# Side-chain replacements in a nanobody against a DUF6922 protein

The target is a DUF6922 domain-containing protein from Candidatus Beckwithbacteria, possibly a single domain of it: MIPKHLPKKFYKFFWDTPLEQLNLDTHRRYVAERLLENGNVESVVWLKKTFGKDFIIGIVKTSRSISRKTANFFHNIYNIPKEEILCFQEDFRQKHRQIWID

The starting nanobody is: QVQLVESGGGLVQPGGSLRLSCAASGSISSFNAVGWYRQAPGEQRESVASMTGDNLELYADSVKGRFTISRDNAKNTVALQMNSLKPEDTAVYYCHANRRVSGTNYHYWGQGTQVTVSS

Structure prediction before any mutation:
Amino acid sequence: MIPKHLPKKFYKFFWDTPLEQLNLDTHRRYVAERLLENGNVESVVWLKKTFGKDFIIGIVKTSRSISRKTANFFHNIYNIPKEEILCFQEDFRQKHRQIWID
Amino acid sequence: QVQLVESGGGLVQPGGSLRLSCAASGSISSFNAVGWYRQAPGEQRESVASMTGDNLELYADSVKGRFTISRDNAKNTVALQMNSLKPEDTAVYYCHANRRVSGTNYHYWGQGTQVTVSS
């Protein structure tokens, strides 16, 4: 069952989000990406309990918003084949090597 | 030293449309999040529309389906398209931006632009 509100202990990870407008069902991808990238162990446990392991694996495979470091961490924990993870594919890495602009 | 300047406010009839624009003196792409708030006289400032650092669009229920936020990095602007305007949309509208630098969150506000929806 998806709770109506994000637990208050995780509010600190949503510094740029008007939380009163956040719907955990509709915006579940956003919530997961934020917590996987910026959260802590407790928030990942909560994600797994709330949305399930397969949902987390799907996010890790397809997200354009998580870092390579985060993707590698979950690749190891959930034994996700690297070839199935978008941020490890050559096209994705090529886009991230573009010239930096200040 | 980021400055936000709103434009596009004015007087409009019910059912009409307005497009608000917010120009940033710095690079708009350096903000984690941008958004629009509004405040009517005697009321608290409320979030109207926002675009988070991950480009999630969030809207107040009262404007959903009528207002659309957009961000144009090439023009260094944030816009709010307001359609099907109602008298209850009358307020001062403020551009807002958030920038996270070395773990510290900075919030920037424009001076506001008046929107009046009246016959």

Residues are numbered sequentially along each chain, without an antibody numbering scheme. The site includes the target's loop residues Trp15, Asp16, Pro18 and His27, and its helical residues Gln21 and Tyr30. At the start, the binder's CDR3 rests on Trp15, CDR1 meets Asp16, CDR2 reaches across Pro18, His27 and Tyr30, and framework Ser47 hydrogen-bonds to Gln21.

All structures and binding effects here are computed predictions, not experimental findings. Each variant is built on and compared with the incumbent, the best design up to that point.

## Y59H

The binder's Tyr59, in CDR2, only grazes the target's Gln21. Is Y59H expected to increase affinity?

Prediction: No; little change is expected, and the starting design stays. Histidine also just brushes Gln21. The pose shifts, trading some contacts around the target's Asp16 and Tyr30 for others and loosening one with Pro18, with no evident net benefit.

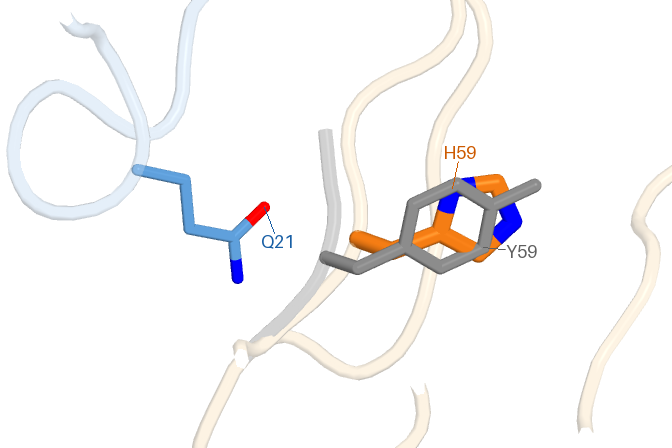
Y59H beside the target's Gln21, with the old side chain in gray, the new one in orange and target residues in blue. Dashes in these pictures mark polar contacts in a single prediction; the text counts only contacts that most of the models share.

## R100Q

In CDR3, the binder's Arg100 lies against the target's Trp15. Does R100Q make this a better binder in the model?

Prediction: No, a worse one, with no reliable placement on the target. Arginine can lay its flat, positive end against an aromatic ring, and the shorter, neutral glutamine is probably a poor substitute.

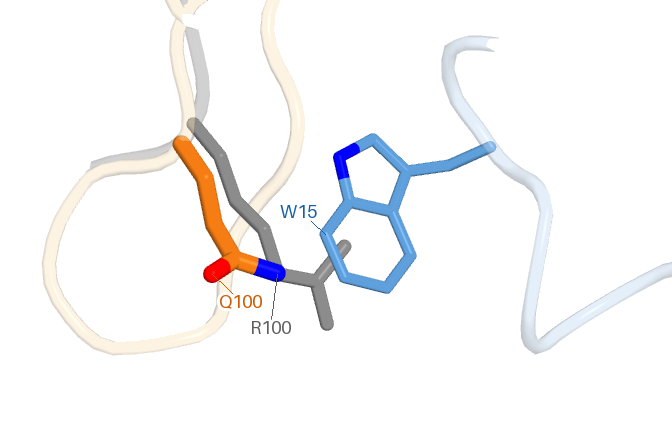
R100Q and the target's Trp15.

## N105H

The binder's Asn105, also in CDR3, touches Trp15 too. Before N105H goes on the order sheet, is it predicted to hurt binding?

Prediction: Yes, binding suffers. Histidine keeps the Trp15 contact, but the binder's Asp54 loses its salt bridge to the target's Arg34 and its contact with Tyr30, ending up near the negative Glu33. The cost may therefore arise indirectly, in CDR2.

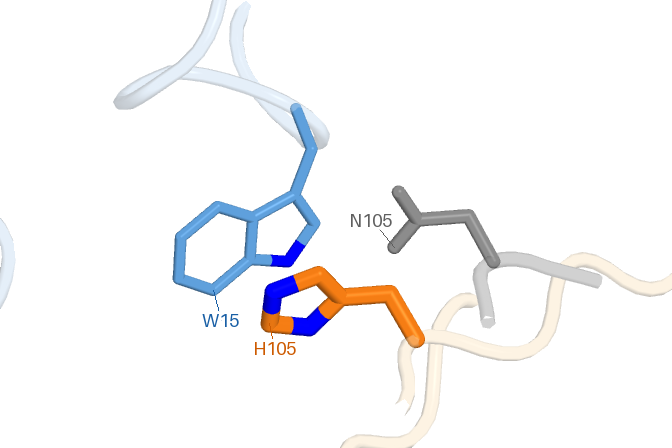
N105H and the target's Trp15.

## L56H/N105W

The binder's Leu56, in CDR2, nestles against the target's His27 and Tyr30, while Asn105 meets Trp15. Does L56H/N105W improve modelled binding, or is it a liability?

Prediction: It's a serious liability, leaving no dependable pose. Histidine makes a hydrophobic contact more polar, and tryptophan adds considerable bulk beside Trp15. Either could be responsible.

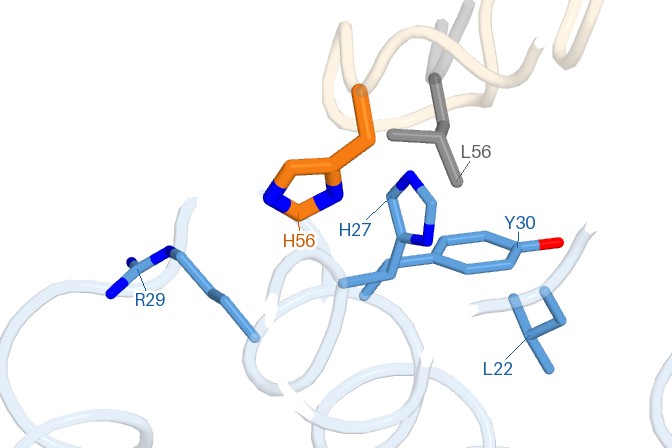
L56H among the target's Leu22, His27, Arg29 and Tyr30.

## N105K

Is N105K, which puts lysine in place of the binder's asparagine next to Trp15, expected to increase affinity?

Prediction: No; a decrease is expected, and the binding mode becomes uncertain. A positive charge might seem to suit the target's nearby Asp16, but no benefit appears. Every replacement tried here is larger than asparagine, which suggests limited room.

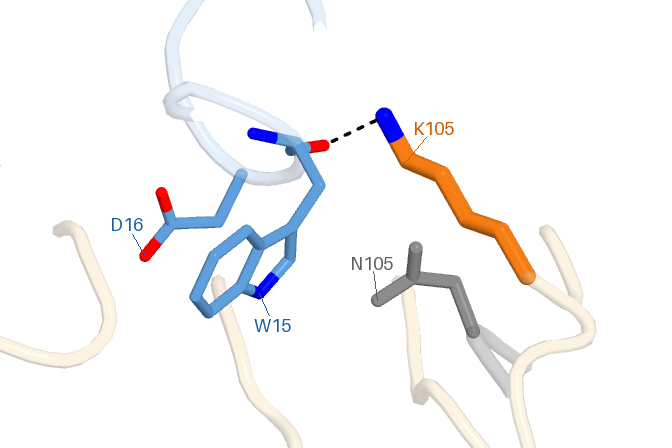
N105K with the target's Trp15 and Asp16.

## A33R

The binder's Ala33, in CDR1, makes a small contact with the target's Asp16. Does A33R make this a better binder in the model?

Prediction: Yes, it does, and the variant becomes the incumbent. Arg33 hydrogen-bonds to the backbone of Asp16 and to Tyr30, and lies along Asp16 and Pro18. Its length and hydrogen-bond donors probably let it link loop and helix as alanine cannot.

The pose shifts too. The binder's Asp54 gains a hydrogen bond to the target's Ser65, though it sits near Glu33, and the backbone of Tyr59 bonds to Gln21. Three CDR2 contacts, with Asp16, Pro18 and Tyr30, are given up.

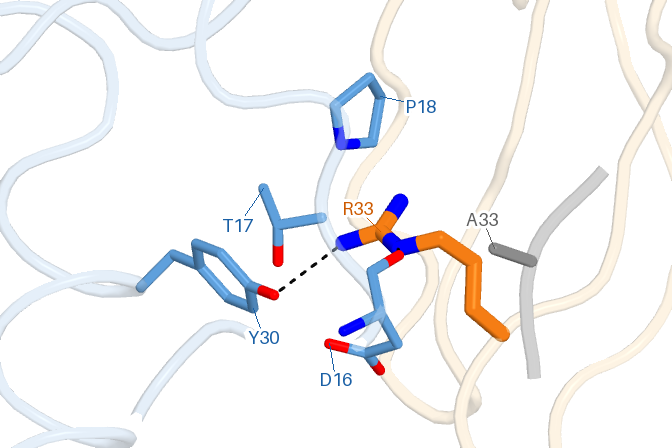
A33R among the target's Asp16, Thr17, Pro18 and Tyr30.

## I28V/N98A

The binder's Ile28, in CDR1, has no lasting target contact. Its Asn98, in CDR3, hydrogen-bonds to Trp15 and touches Asp16. Before I28V/N98A is ordered, is it predicted to hurt binding?

Prediction: No, it helps, and both replacements are carried forward. Ala98 rests on Trp15, while Val28 still has no steady partner. The binder's Asn32 now reaches Trp15, Arg33 forms a salt bridge with Asp16, and Ser47 gains a hydrogen bond to Gln21, although Asn105 loses one to Trp15. A smaller residue at 98 may let the target's loop settle in, but neither replacement is tested alone.

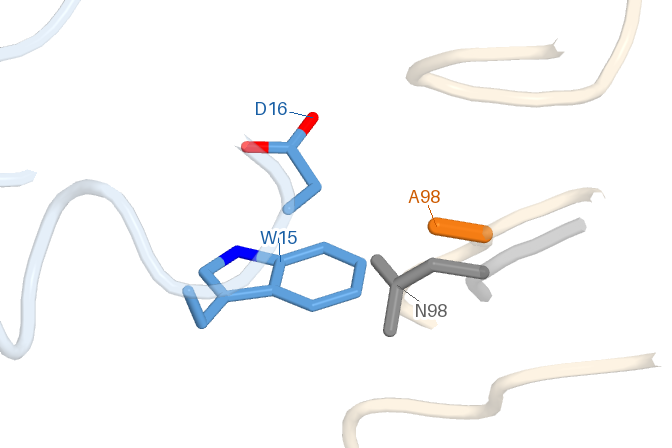
N98A with the target's Trp15 and Asp16.

## S50E

The binder's Ser50, in CDR2, now only skims the target's Pro18. Does S50E improve modelled binding, or is it a liability?

Prediction: It's a major liability, and no convincing complex emerges. Proline's nonpolar ring offers a carboxylate no partner, so glutamate probably pays for shedding water and gets little back.

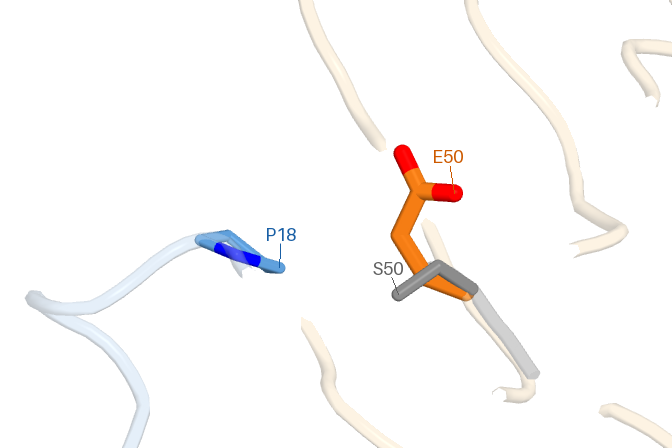
S50E beside the target's Pro18.

## S29H

In CDR1, the binder's Ser29 has only a faint contact with the target's Asp102. Is S29H expected to increase affinity?

Prediction: No; it is expected to stay about the same, and the incumbent stands. The pose shifts and histidine grazes the target's Trp100 instead. This position seems too peripheral to matter much.

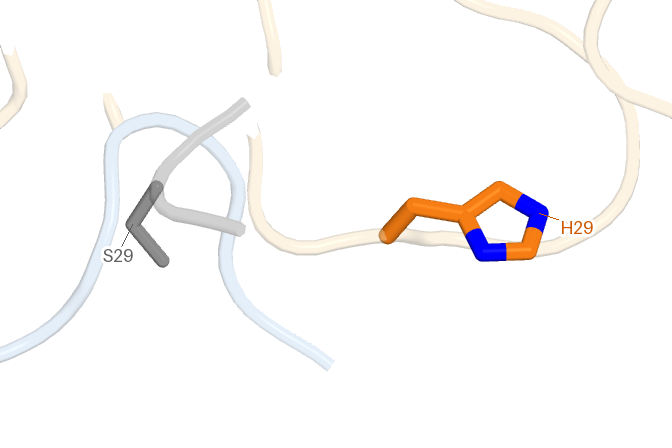
S29H, with the old binder laid onto the new pose and no target residue close enough to be drawn.

## D54A/R100F

The binder's Asp54 hydrogen-bonds to the target's Ser65 but lies near the like-charged Glu33, and Arg100 covers Trp15. Does D54A/R100F make this a better binder in the model?

Prediction: No, a far worse one, without a trustworthy pose. Alanine removes a possible repulsion along with a hydrogen-bonding group, and phenylalanine removes the positive charge beside Trp15. The earlier R100Q result casts suspicion on position 100, but the two effects cannot be separated.

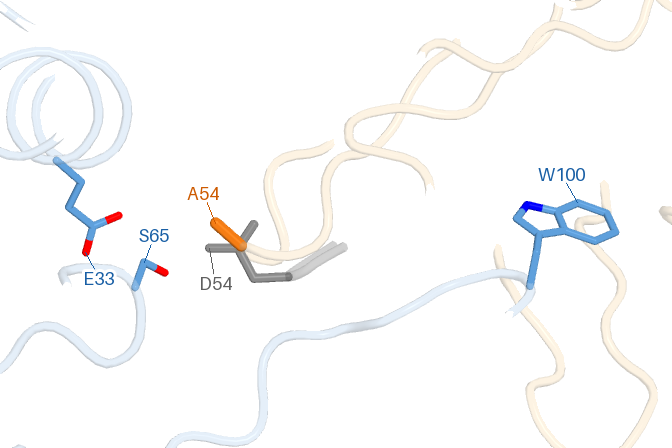
D54A with the target's Glu33, Ser65 and Trp100.

## S30G/R100L

The binder's Ser30, in CDR1, scarcely reaches the target's Asp102, while Arg100 sits on Trp15. Before S30G/R100L goes on the order sheet, is it predicted to hurt binding?

Prediction: Yes, binding suffers badly, and the model cannot place the binder with confidence. Losing arginine is again a plausible cause, though glycine could also loosen CDR1.

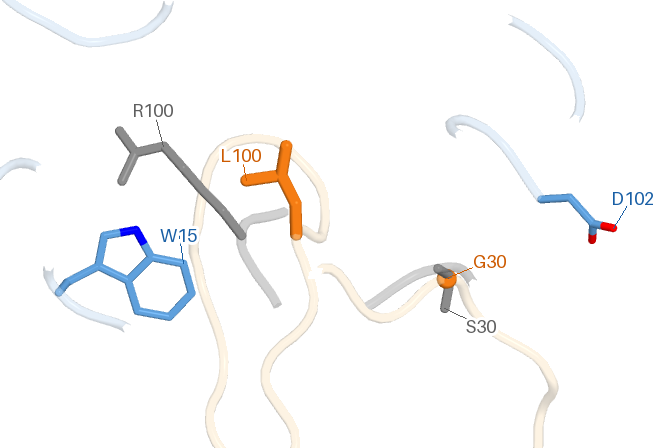
R100L and S30G with the target's Trp15 and Asp102, the variant laid onto the earlier design's pose.

## A98I

The binder's Ala98 presents a methyl group to Trp15. Does A98I improve modelled binding, or is it a liability?

Prediction: It's a severe liability, with no settled pose. Isoleucine offers more hydrophobic surface, but it branches close to the backbone and may crowd the target's loop.

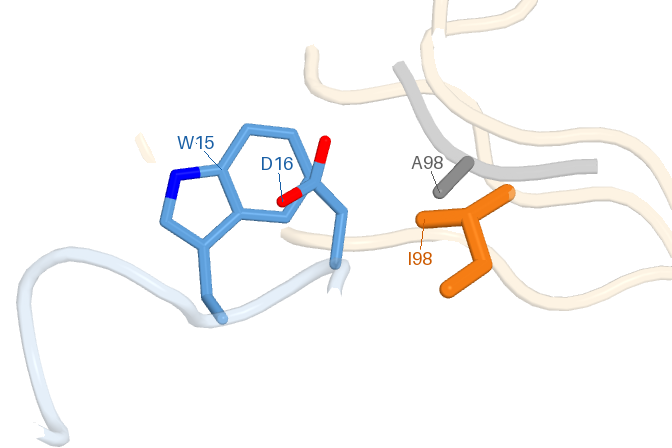
A98I with the target's Trp15 and Asp16.

## A98W

Is A98W, which swaps the binder's alanine against Trp15 for an aromatic side chain, expected to increase affinity?

Prediction: No; a large decrease is expected, again without a credible pose. Two tryptophans can stack, but only given room. Together with A98I, this suggests a tight space at 98.

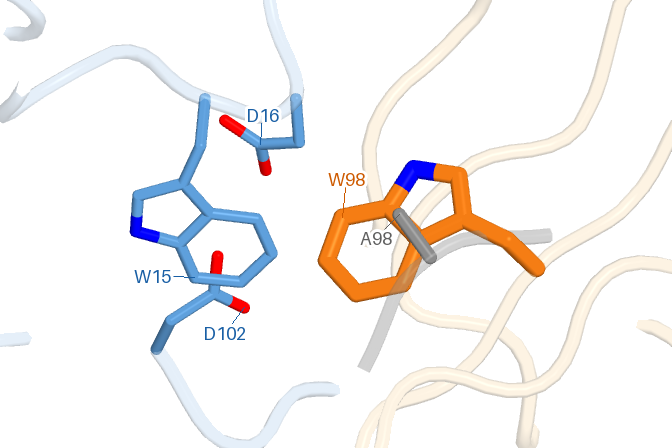
A98W with the target's Trp15, Asp16 and Asp102.

## L58F

The binder's Leu58, in CDR2, touches the target's Pro18, Gln21 and His27. Does L58F make this a better binder in the model?

Prediction: Yes, it does, and this variant is the new incumbent. Phe58 keeps those partners and adds Thr17, Leu22 and Tyr30, while the binder's Leu56 regains contact with His27. The broad ring probably fills a hollow that leucine only partly occupies, lined with rings and nonpolar groups that suit an aromatic side chain.

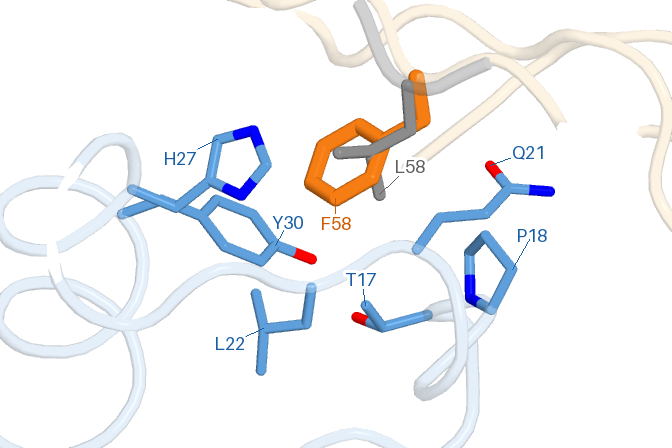
L58F among the target's Thr17, Pro18, Gln21, Leu22, His27 and Tyr30.

## R100I

The binder's Arg100 still lies on Trp15. Before R100I is ordered, is it predicted to hurt binding?

Prediction: Yes, binding suffers greatly, and the pose is no longer dependable. With no accompanying replacement, the loss belongs to position 100. Neither polar glutamine nor hydrophobic isoleucine substitutes, suggesting that arginine's reach, flat end or charge matters.

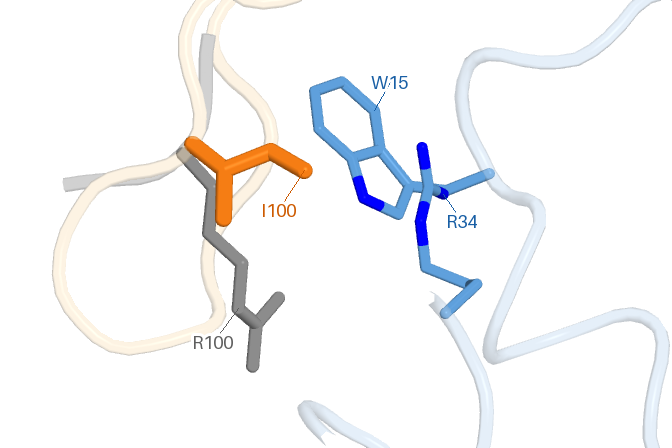
R100I with the target's Trp15 and Arg34, the variant laid onto the earlier design's pose.

## S50D

The binder's Ser50 remains at the fringe of the target's Pro18. Does S50D improve modelled binding, or is it a liability?

Prediction: It's a large liability, and the binder finds no reliable position. The shorter acid fares poorly just as glutamate does, pointing to the negative charge, although both also exceed serine in size.

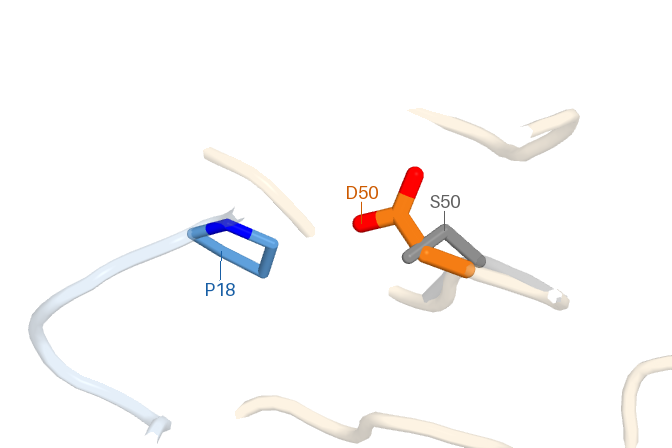
S50D beside the target's Pro18.

## R33S/D54P

The binder's Arg33 engages the target's Asp16, Pro18 and Tyr30, while Asp54 bonds to Ser65 near Glu33. Is R33S/D54P expected to increase affinity?

Prediction: No; a large decrease is expected. Ser33 keeps only the hydrogen bond to the Asp16 backbone, and Pro54 touches the target's Gln98 instead of bonding to Ser65. The binder's Asn32 gains contact with Asp16, but Ser47 leaves Pro18 and Leu56 leaves His27. Losing arginine's salt bridge and its link to Tyr30 probably matters, though proline may also distort CDR2.

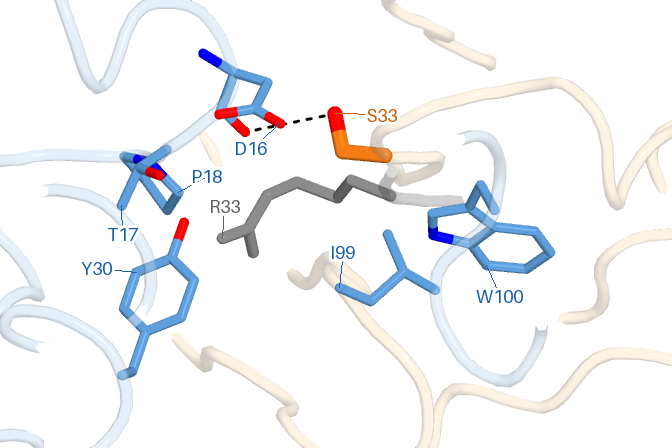
R33S with the target's Asp16, Thr17, Pro18, Tyr30, Ile99 and Trp100.

## The resulting design

The best design carries I28V/A33R/L58F/N98A. It is predicted to bind far better than the starting nanobody, with a confidently modelled interface.

Its sequence is: QVQLVESGGGLVQPGGSLRLSCAASGSVSSFNRVGWYRQAPGEQRESVASMTGDNLEFYADSVKGRFTISRDNAKNTVALQMNSLKPEDTAVYYCHAARRVSGTNYHYWGQGTQVTVSS

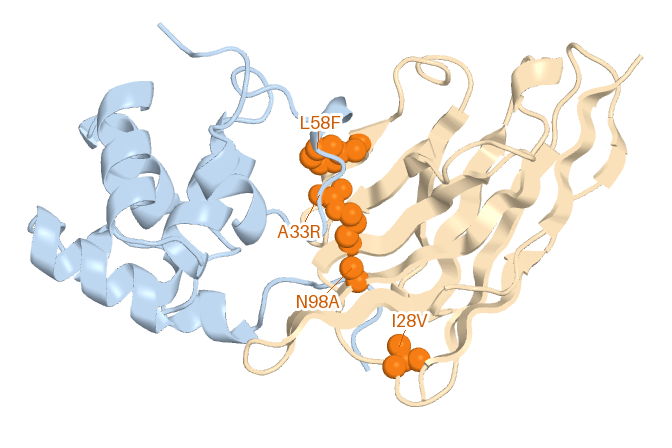
The whole final complex, with the target pale blue, the binder pale orange and the side chains that differ from the start as orange spheres.

## What this target wants from a binder

The predictions favor arginine at binder position 33, pairing with the target's Asp16 and reaching Tyr30, and phenylalanine at 58, filling the space among Pro18, Leu22, His27 and Tyr30. Around the target's Trp15, they favor arginine at 100, a small residue such as alanine at 98, and asparagine at 105, with the binder's Asn32 and His107 completing the surround.

The binder's Thr52 and Leu56 support the Tyr30 side, and Ser47 and the backbone of 59 hold Gln21. Asp54 bonds to Ser65, though its own worth is never isolated. Histidine at 29 or 59 makes little predicted difference.

The predictions argue against acids at 50, bulk at 98, the larger residues tried at 105, and giving up Arg100. Added size appears to pay only where the target offers both room and matching chemistry.